The binder covers a mixed surface on bacterial 3-hydroxyacyl-ACP dehydratase: a hydrophobic helical patch bordered by an arginine, an exposed strand edge, a glycine-containing loop and the start of the first helix. All structures and outcomes here are computed, so each verdict on binding is a prediction from scoring a modelled interface, with nothing measured.

Target sequence: MNELRKAIDASATEVLPGTGTGARRYRFSPGFIGFSGHFPGNPILPAIVQIRAVLSLAEEEGGKTLRLAAVRSAKFLAPIRPDEDVSIRYRRRIDSERNLCDATLSVAGKTVAAFQLELAEGEAPR

Starting minibinder, 82 residues: GKTEKEFAAEFYEKFLKGDLSESLTKELAKGETVEELRKIVKEKVAKGKEEVKKAKISKFGRQVYNEILDDFLEIAFAALSN

Predicted complex (target, then binder):
């Protein structure tokens, strides 16, 4: 029941292994469903998709279903367009018993988005 | 009727207007409580799901737009919990 997640995972081009850290490269084609309607004549990767991609990457590395307990910081510095080579990197850390995930998305060596997320095990409510 | 692309464009305008983080920041700047904002987000998601249900779009599109709404709800609540 996760067609968006499947489409995101299908856009992955390279997996870079790590423990407690992770990285993956993506190329979202012009036909990627996340561009549909966002926006006519000006396709930009939705913020929701960017955060979901980070969550999916963390779930795959950890082998557990995760939910987003908090967004401590989310910065969107530049748009991500079709066919750009997007690198997502994250690092997990424990801070006062909170499971945190610091993630960056970059294109051509420049950071285009950065998140500080708090993760928890289990499925999202509702 | 509307094409699926026309539906998708209106969907983002009506239910996910603007960047998620900036939209929530602007609402908080208006002095609304976290609980009021959660209610607004839930109502917006519920309305979006009704529109996806009524829309004459593909089965694949229906599934994806419902998933986008679920993700929006999770992310918005997580942003409001901080």
């Amino acid at each position: 029941m996760n067609e968006l997640r499947k489409a995101i995972d299908a856009s992955a081009t390279e997996v870079l292994p790590g423990t407690g850290t992770g990285a993956r490269r993506y190329r979202f084609s012009p036909g990627f469903i996340g561009f549909s309607g966002h926006f006519p004549g000006n396709p930009i990767l939705p913020a929701i998709v960017q955060i979901r991609a980070v969550l999916s990457l963390a779930e795959e590395e950890g082998g557990k279903t995760l939910r987003l307990a908090a967004v401590r910081s989310a910065k969107f510095l530049a748009p991500i367009r079709p066919d750009e080579d997007v690198s997502i990197r994250y690092r997990r850390r424990i801070d006062s018993e909170r499971n945190l995930c610091d993630a960056t998305l970059s294109v051509a060596g420049k950071t285009v988005a950065a998140f500080q997320l708090e993760l928890a095990e289990g499925e999202a409510p509702r | 009727g509307k094409t699926e692309k026309e539906f998708a464009a209106e969907f983002y305008e009506k239910f996910l207007k603007g960047d998620l983080s900036e939209s929530l920041t602007k609402e908080l700047a208006k002095g609304e409580t976290v609980e009021e904002l959660r209610k607004i987000v839930k109502e917006k998601v519920a309305k979006g799901k009704e529109e996806v249900k009524k829309a004459k779009i593909s089965k694949f599109g229906r599934q994806v737009y419902n998933e986008i709404l679920d993700d929006f709800l999770e992310i918005a609540f997580a942003a409001l919990s901080n």

The binder's fourth helix supplies most of the starting interface. Its Phe60 and Val64 rest on target Ile33, its Glu67 hydrogen bonds to the backbone of target Glu3 and Leu4, and its Asp71 and Glu74 pair with target Arg52. Further along, binder Ile75 sits among hydrophobic side chains and Ala78 meets the strand edge. From the first helix, binder Ala9 and Tyr12 reach the target loop around Gly37 to Pro40. Every change is made in the binder, on the best design so far, called the parent sequence.

The first variant changes aspartate 19 to tyrosine, aspartate 71 to asparagine and serine 81 to aspartate, and predicted binding is weaker. Loop position 19 loses its contact with target Phe76. Asn71 lies against target Arg52 but, being neutral, cannot keep the salt bridge, and it also leaves target Ile48. Either site could account for the decline.

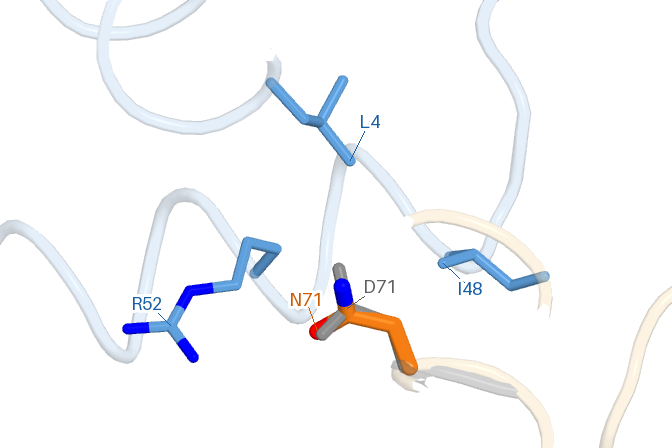
Aspartate 71 to asparagine near target Leu4, Ile48 and Arg52, with the old side chain gray, the new one orange and target residues blue. These views use one predicted model apiece and draw its polar contacts as dashes; a bond that most other predictions lack is treated as absent in the text.

Alanine 8 to tryptophan with glutamine 63 to asparagine is far inferior by the score. Ala8 grazes target Ser36 and Gly37, whereas Trp8 finds no stable partner, and the shorter Asn63 hardly reaches target Glu3. The binder shifts, gaining a backbone hydrogen bond between its Asp70 and target Arg126 while its first helix loses contact with target Gly37, His38 and Pro40.

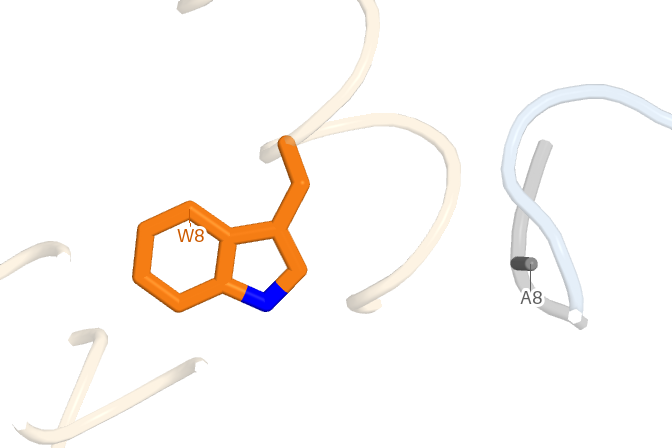
Alanine 8 to tryptophan, with the old binder laid onto the new pose.

Changing alanine 8 to leucine and glutamate 74 to asparagine is expected to hurt greatly. Leu8 stays as peripheral as the alanine. Asn74 still touches target Ala124 but gives up the salt bridge to target Arg52 and the backbone hydrogen bond to Leu68, plausibly for lack of charge and reach. Binder Tyr12 also slips off target Gly37.

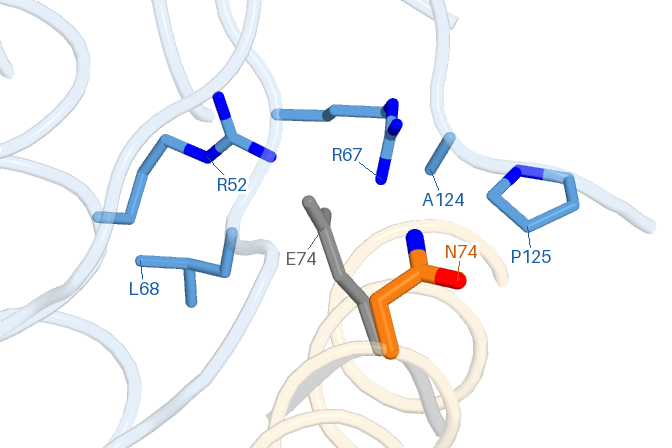
Glutamate 74 to asparagine, with target Arg52, Arg67, Leu68 and Ala124.

With isoleucine 68 to asparagine and serine 81 to glutamate, predicted binding is much weaker, and no reliable complex emerges. In the parent sequence, Ile68 only brushes target Leu4 and Ile48, and Ser81 only brushes target Ala69. Such light contacts do not explain so large a loss.

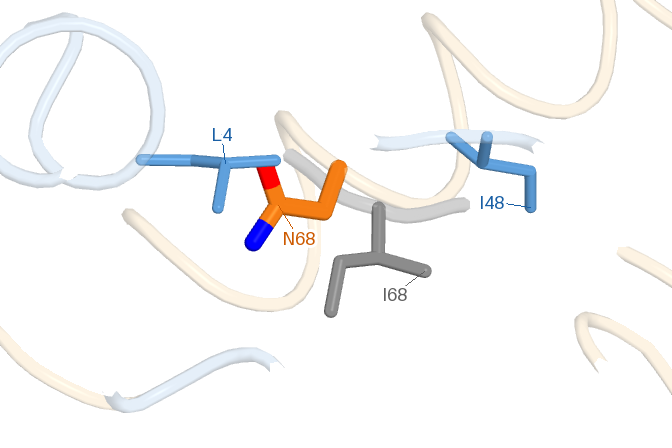
Isoleucine 68 to asparagine, overlaid on the parent pose beside target Leu4 and Ile48.

The combination of alanine 9 to valine, leucine 16 to glutamate and alanine 78 to tyrosine is predicted to be severely damaging. The binder's placement becomes uncertain, leaving only the old contacts as a guide. Ala78 lies close enough to share a backbone hydrogen bond with target Val71, so a ring may not fit. Glu16 would also put a charge where leucine meets target Ile48.

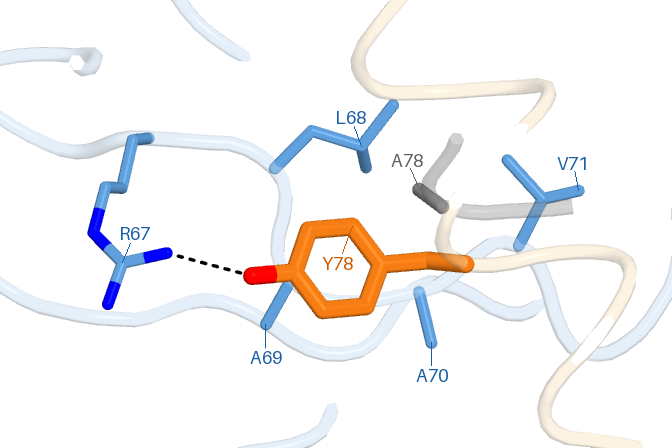
Alanine 78 to tyrosine along target residues Arg67 to Val71.

Alanine 8 to aspartate plus glutamine 63 to aspartate is far inferior by the score, with no dependable binding arrangement. Gln63 normally leans on target Glu3, so an acid there may be repelled. Aspartate is also a poor helix former, and both changes fall in helices.

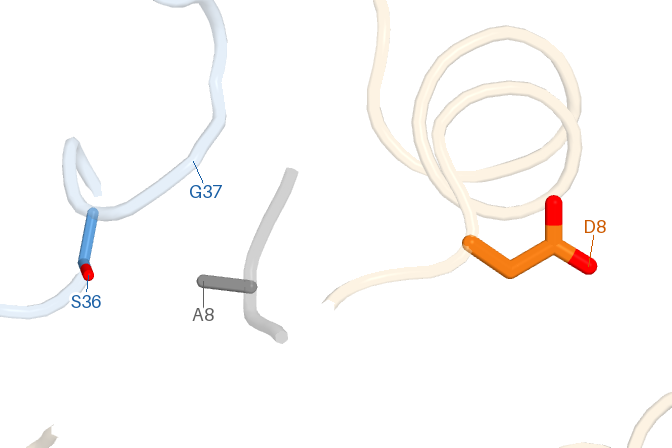
Alanine 8 to aspartate, overlaid on the parent pose near target Ser36 and Gly37.

Next come glutamate 74 to proline and isoleucine 75 to valine, which are expected to hurt badly. The model cannot place this binder with confidence. Proline removes the carboxylate facing target Arg52 and probably distorts the fourth helix, while valine shortens a side chain nestled among target Ile48, Ile51 and Leu68.

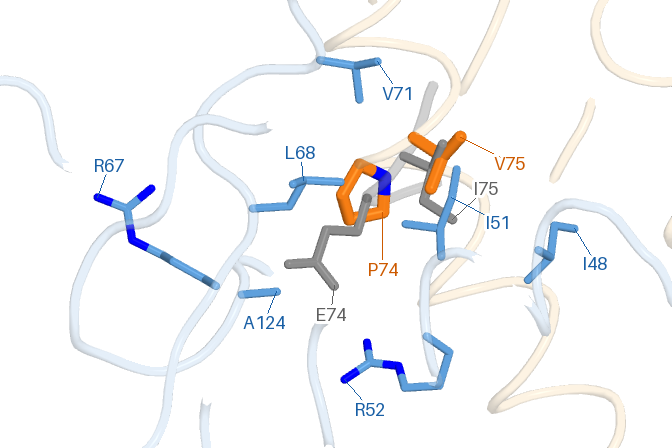
Glutamate 74 to proline and isoleucine 75 to valine, overlaid on the parent pose with target Ile48, Ile51, Arg52 and Leu68.

For valine 64 to aspartate with serine 81 to alanine, predicted binding is much weaker and the docking is unresolved. Val64 covers target Ile33, and burying a carboxylate against that nonpolar side chain should be costly. This seems a likelier cause than trimming the peripheral Ser81, though the variant does not separate them.

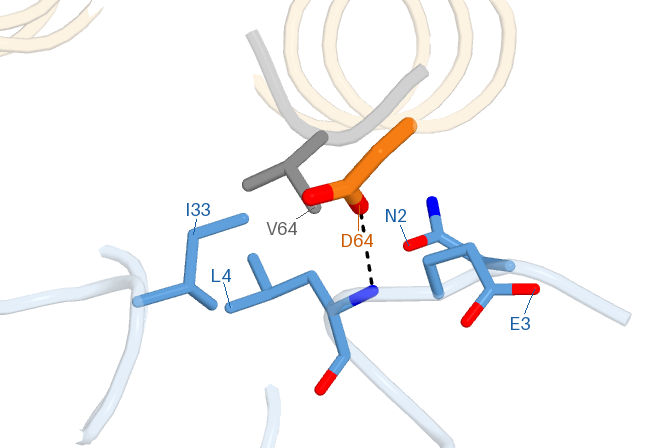
Valine 64 to aspartate, with target Asn2, Glu3, Leu4 and Ile33.

A variant carrying alanine 8 to methionine, lysine 42 to valine and serine 81 to threonine is inferior by the score. Met8 merely skims the target loop, and position 42, in the third helix, has no lasting target contact before or after. Thr81 picks up target Ala70, but binder Leu16 leaves target Ile48 and binder Glu67 stops packing against target Leu4, which may outweigh the gain.

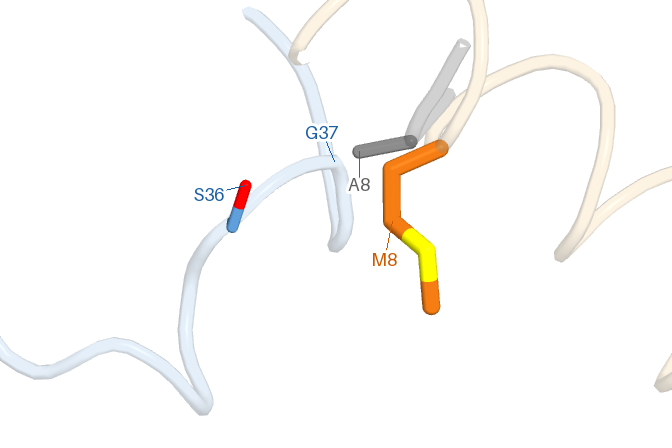
Alanine 8 to methionine beside target Ser36 and Gly37.

Together, alanine 9 to glutamine, glutamate 67 to arginine and glutamate 74 to threonine are predicted to be highly damaging, and they yield no trustworthy pose. Glu67 sits at the start of a target helix, where free backbone amides welcome a carboxylate, and arginine cannot accept those hydrogen bonds. Thr74 also lacks the charge that pairs with target Arg52.

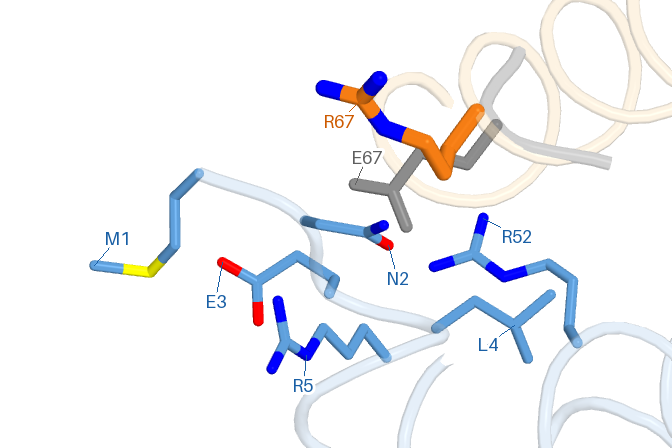
Glutamate 67 to arginine, with target residues Met1 to Arg5.

Alanine 8 to valine with aspartate 71 to glutamate is predicted to be tolerated, about level with the parent sequence. Val8 reaches target Gly37, the longer Glu71 forms salt bridges with target Arg5 and Arg52, and binder Tyr65 bonds to the backbone of target Ser36. These gains seem to be offset as binder Ala9, Leu16 and Glu67 lose packing against target Pro40, Ile48 and Leu4, respectively. Neither change is carried forward.

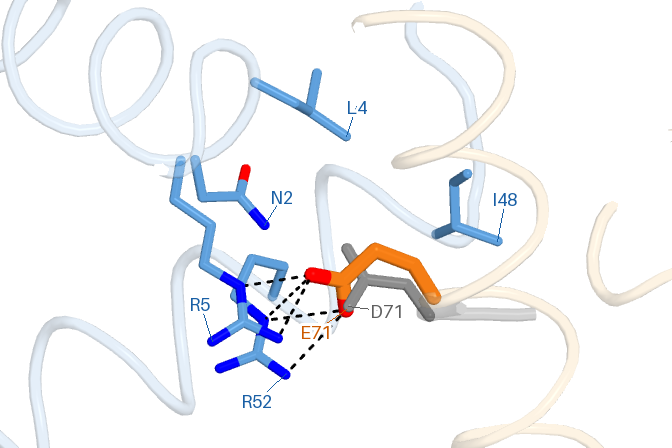
Aspartate 71 to glutamate, with target Arg5, Ile48 and Arg52.

Changing alanine 78 to tryptophan and alanine 79 to glycine makes predicted binding far weaker, with no well-defined complex. The small Ala78 fits against target Leu68 and Ala70, and an indole could push the two backbones apart. Glycine may additionally loosen the helix, at a position with only a glancing contact to target Val71.

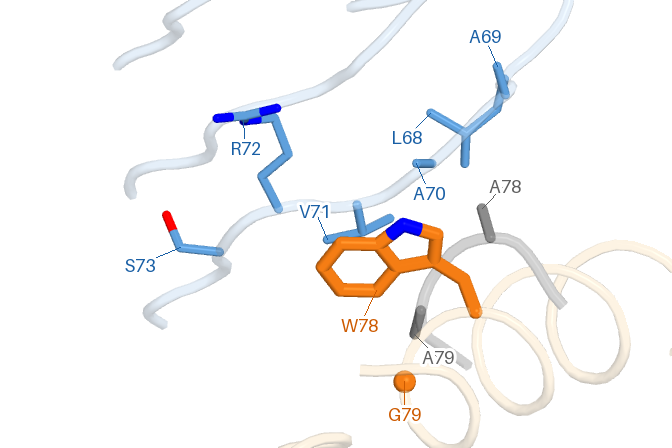
Alanine 78 to tryptophan and alanine 79 to glycine along target residues Leu68 to Ser73.

The pairing of alanine 8 to asparagine and tyrosine 12 to phenylalanine is far inferior by the score, and the binding mode is left in doubt. Tyr12 lies against target Gly37, His38 and Pro46. Phenylalanine keeps the ring, and the missing hydroxyl has no modelled hydrogen bond to the target, so the contacts offer no clear explanation. Asn8 may be partly or wholly responsible.

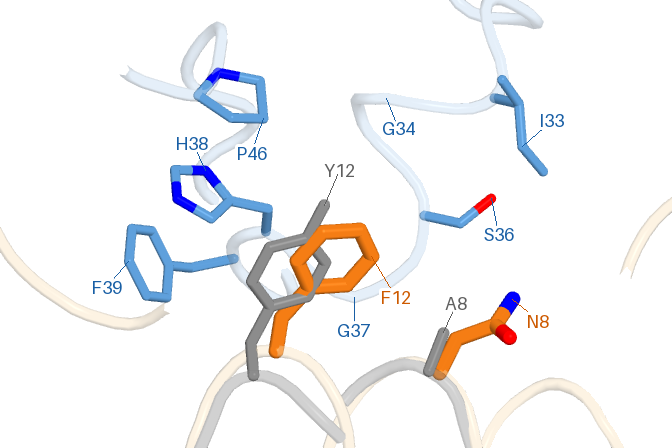
Tyrosine 12 to phenylalanine and alanine 8 to asparagine, with target Ser36, Gly37, His38 and Pro46.

Tyrosine 12 to glutamine, aspartate 19 to isoleucine and glutamine 63 to lysine are jointly expected to hurt a great deal. No convincing pose remains. Glutamine removes the broad aromatic face presented to the target loop, a plausible cost, but the partners of target Phe76 and Glu3 change at the same time.

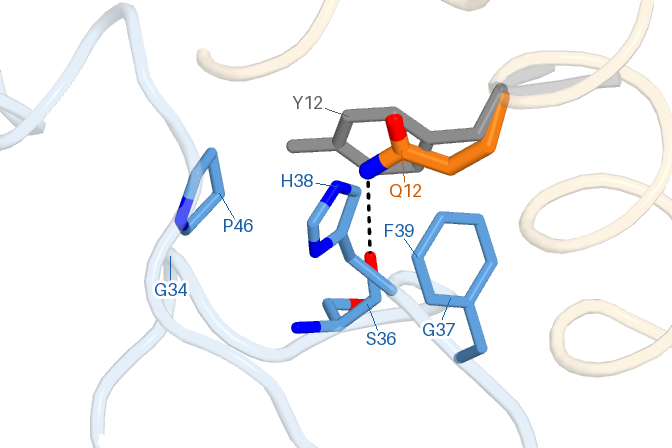
Tyrosine 12 to glutamine near target Gly37, His38, Phe39 and Pro46.

With tyrosine 12 to lysine and glutamate 74 to lysine, predicted binding is much weaker and the binder has no assured position. Lys12 replaces the ring at target Pro46 with a flexible, charged chain. Lys74 would turn the attraction to target Arg52 into repulsion.

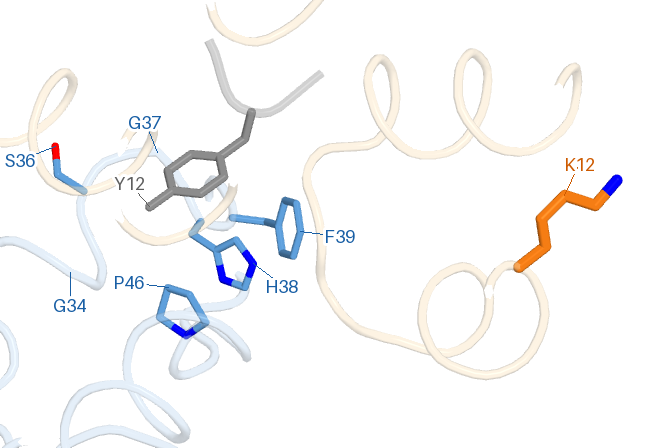
Tyrosine 12 to lysine, overlaid on the parent pose with target Gly37, His38 and Pro46.

Lysine 42 to tyrosine, glutamate 67 to serine and asparagine 82 to proline are predicted to be very damaging as a set, leaving the interface uncertain. Serine is probably too short to replace the glutamate at target Glu3 and Leu4. Proline lacks the amide side chain of Asn82, a residue that bonds to the backbone of target Val71 and Arg72.

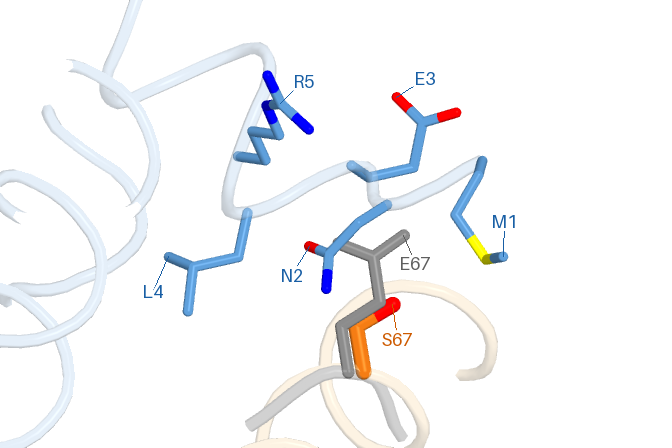
Glutamate 67 to serine, with target residues Met1 to Arg5.

A variant with alanine 9 to glutamine, leucine 20 to proline and serine 81 to asparagine is superior by the score and becomes the parent sequence. Gln9 keeps target Pro40 and extends to Gly37, while Asn81 turns a faint touch on target Ala69 into a hydrogen bond to its backbone. Pro20 makes no consistent contact, where leucine grazes target Ile48. Binder Tyr12 trades target Gly37 for Phe39, and binder Tyr65 loses its bond to target Ser36. The longer amides plausibly supply the gain, although no change is isolated. Gln9 also appears in the earlier variant with Arg67 and Thr74, which points to those two as the likelier trouble there.

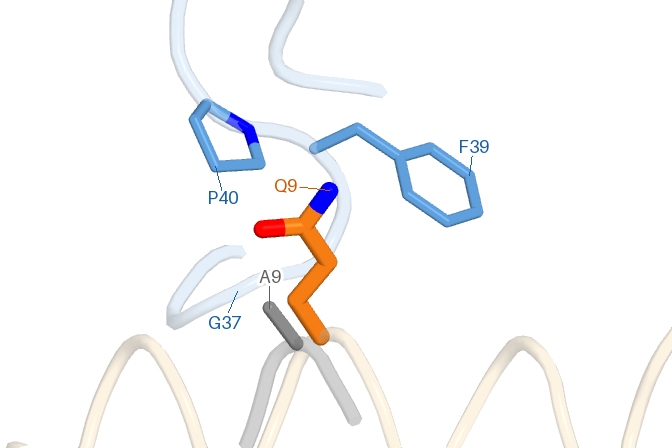
Alanine 9 to glutamine, with target Gly37, Phe39 and Pro40.

On this parent sequence, serine 21 to valine and phenylalanine 72 to tyrosine make predicted binding much stronger, and both are kept. Ser21, in the second helix, scarcely reaches target Ala74, whereas valine settles against both Ala74 and Val71 of the target. Tyr72 retains the ring contact with target Ile48. Binder Pro20 now meets target Ala47 and Ile48 as binder Leu16 withdraws from the latter. Better hydrophobic coverage is a reasonable explanation, but the credit belongs to the pair.

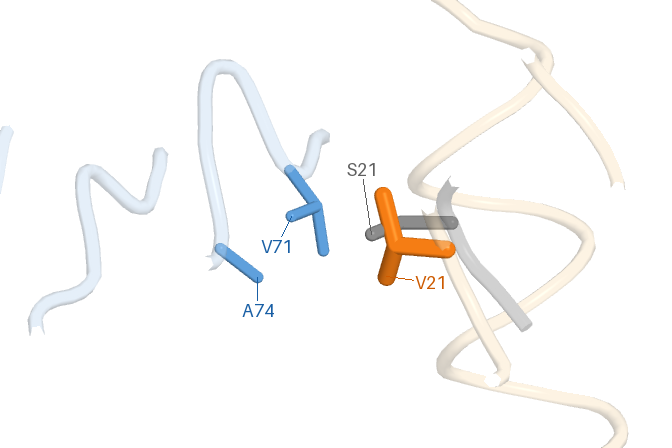
Serine 21 to valine, with target Val71 and Ala74.

This variant is the best overall, far superior to the start by the score and with a confidently predicted interface. It carries Gln9, Pro20, Val21, Tyr72 and Asn81.

Final sequence: GKTEKEFAQEFYEKFLKGDPVESLTKELAKGETVEELRKIVKEKVAKGKEEVKKAKISKFGRQVYNEILDDYLEIAFAALNN

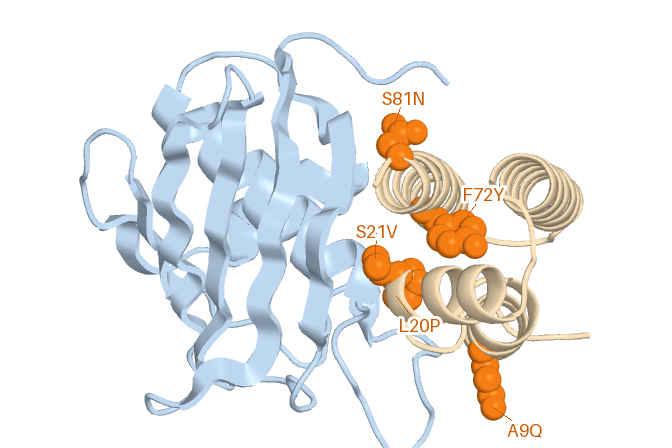
The whole final complex, with the target pale blue, the binder pale orange and side chains that differ from the start as orange spheres.

For this target, the predictions favor a nonpolar centre. Binder Pro20, Tyr72 and Ile75 gather around target Ile48, binder Val21 covers target Val71 and Ala74, and binder Phe60 and Val64 cover target Ile33. Acids suit the rim, with binder Glu67 at the start of the target's first helix, Asp71 at target Arg52, and Glu74 at the backbone of target Leu68, although its own salt bridge is absent from the final model. The target's strand edge favors a small binder residue at 78 and hydrogen-bonding amides at 81 and 82, while its loop favors binder Tyr12 with Gln9 alongside.

Because every variant combines changes, the cautions are inferences. The predictions disfavor bulk at binder position 78, charge at 64, proline within the fourth helix, replacement of Tyr12, and loss of the acids at 67, 71 and 74, and no variant that enlarges position 8 comes out ahead. They favor keeping these anchors and building on light contacts with modestly larger side chains, nonpolar against nonpolar surface and polar against exposed backbone.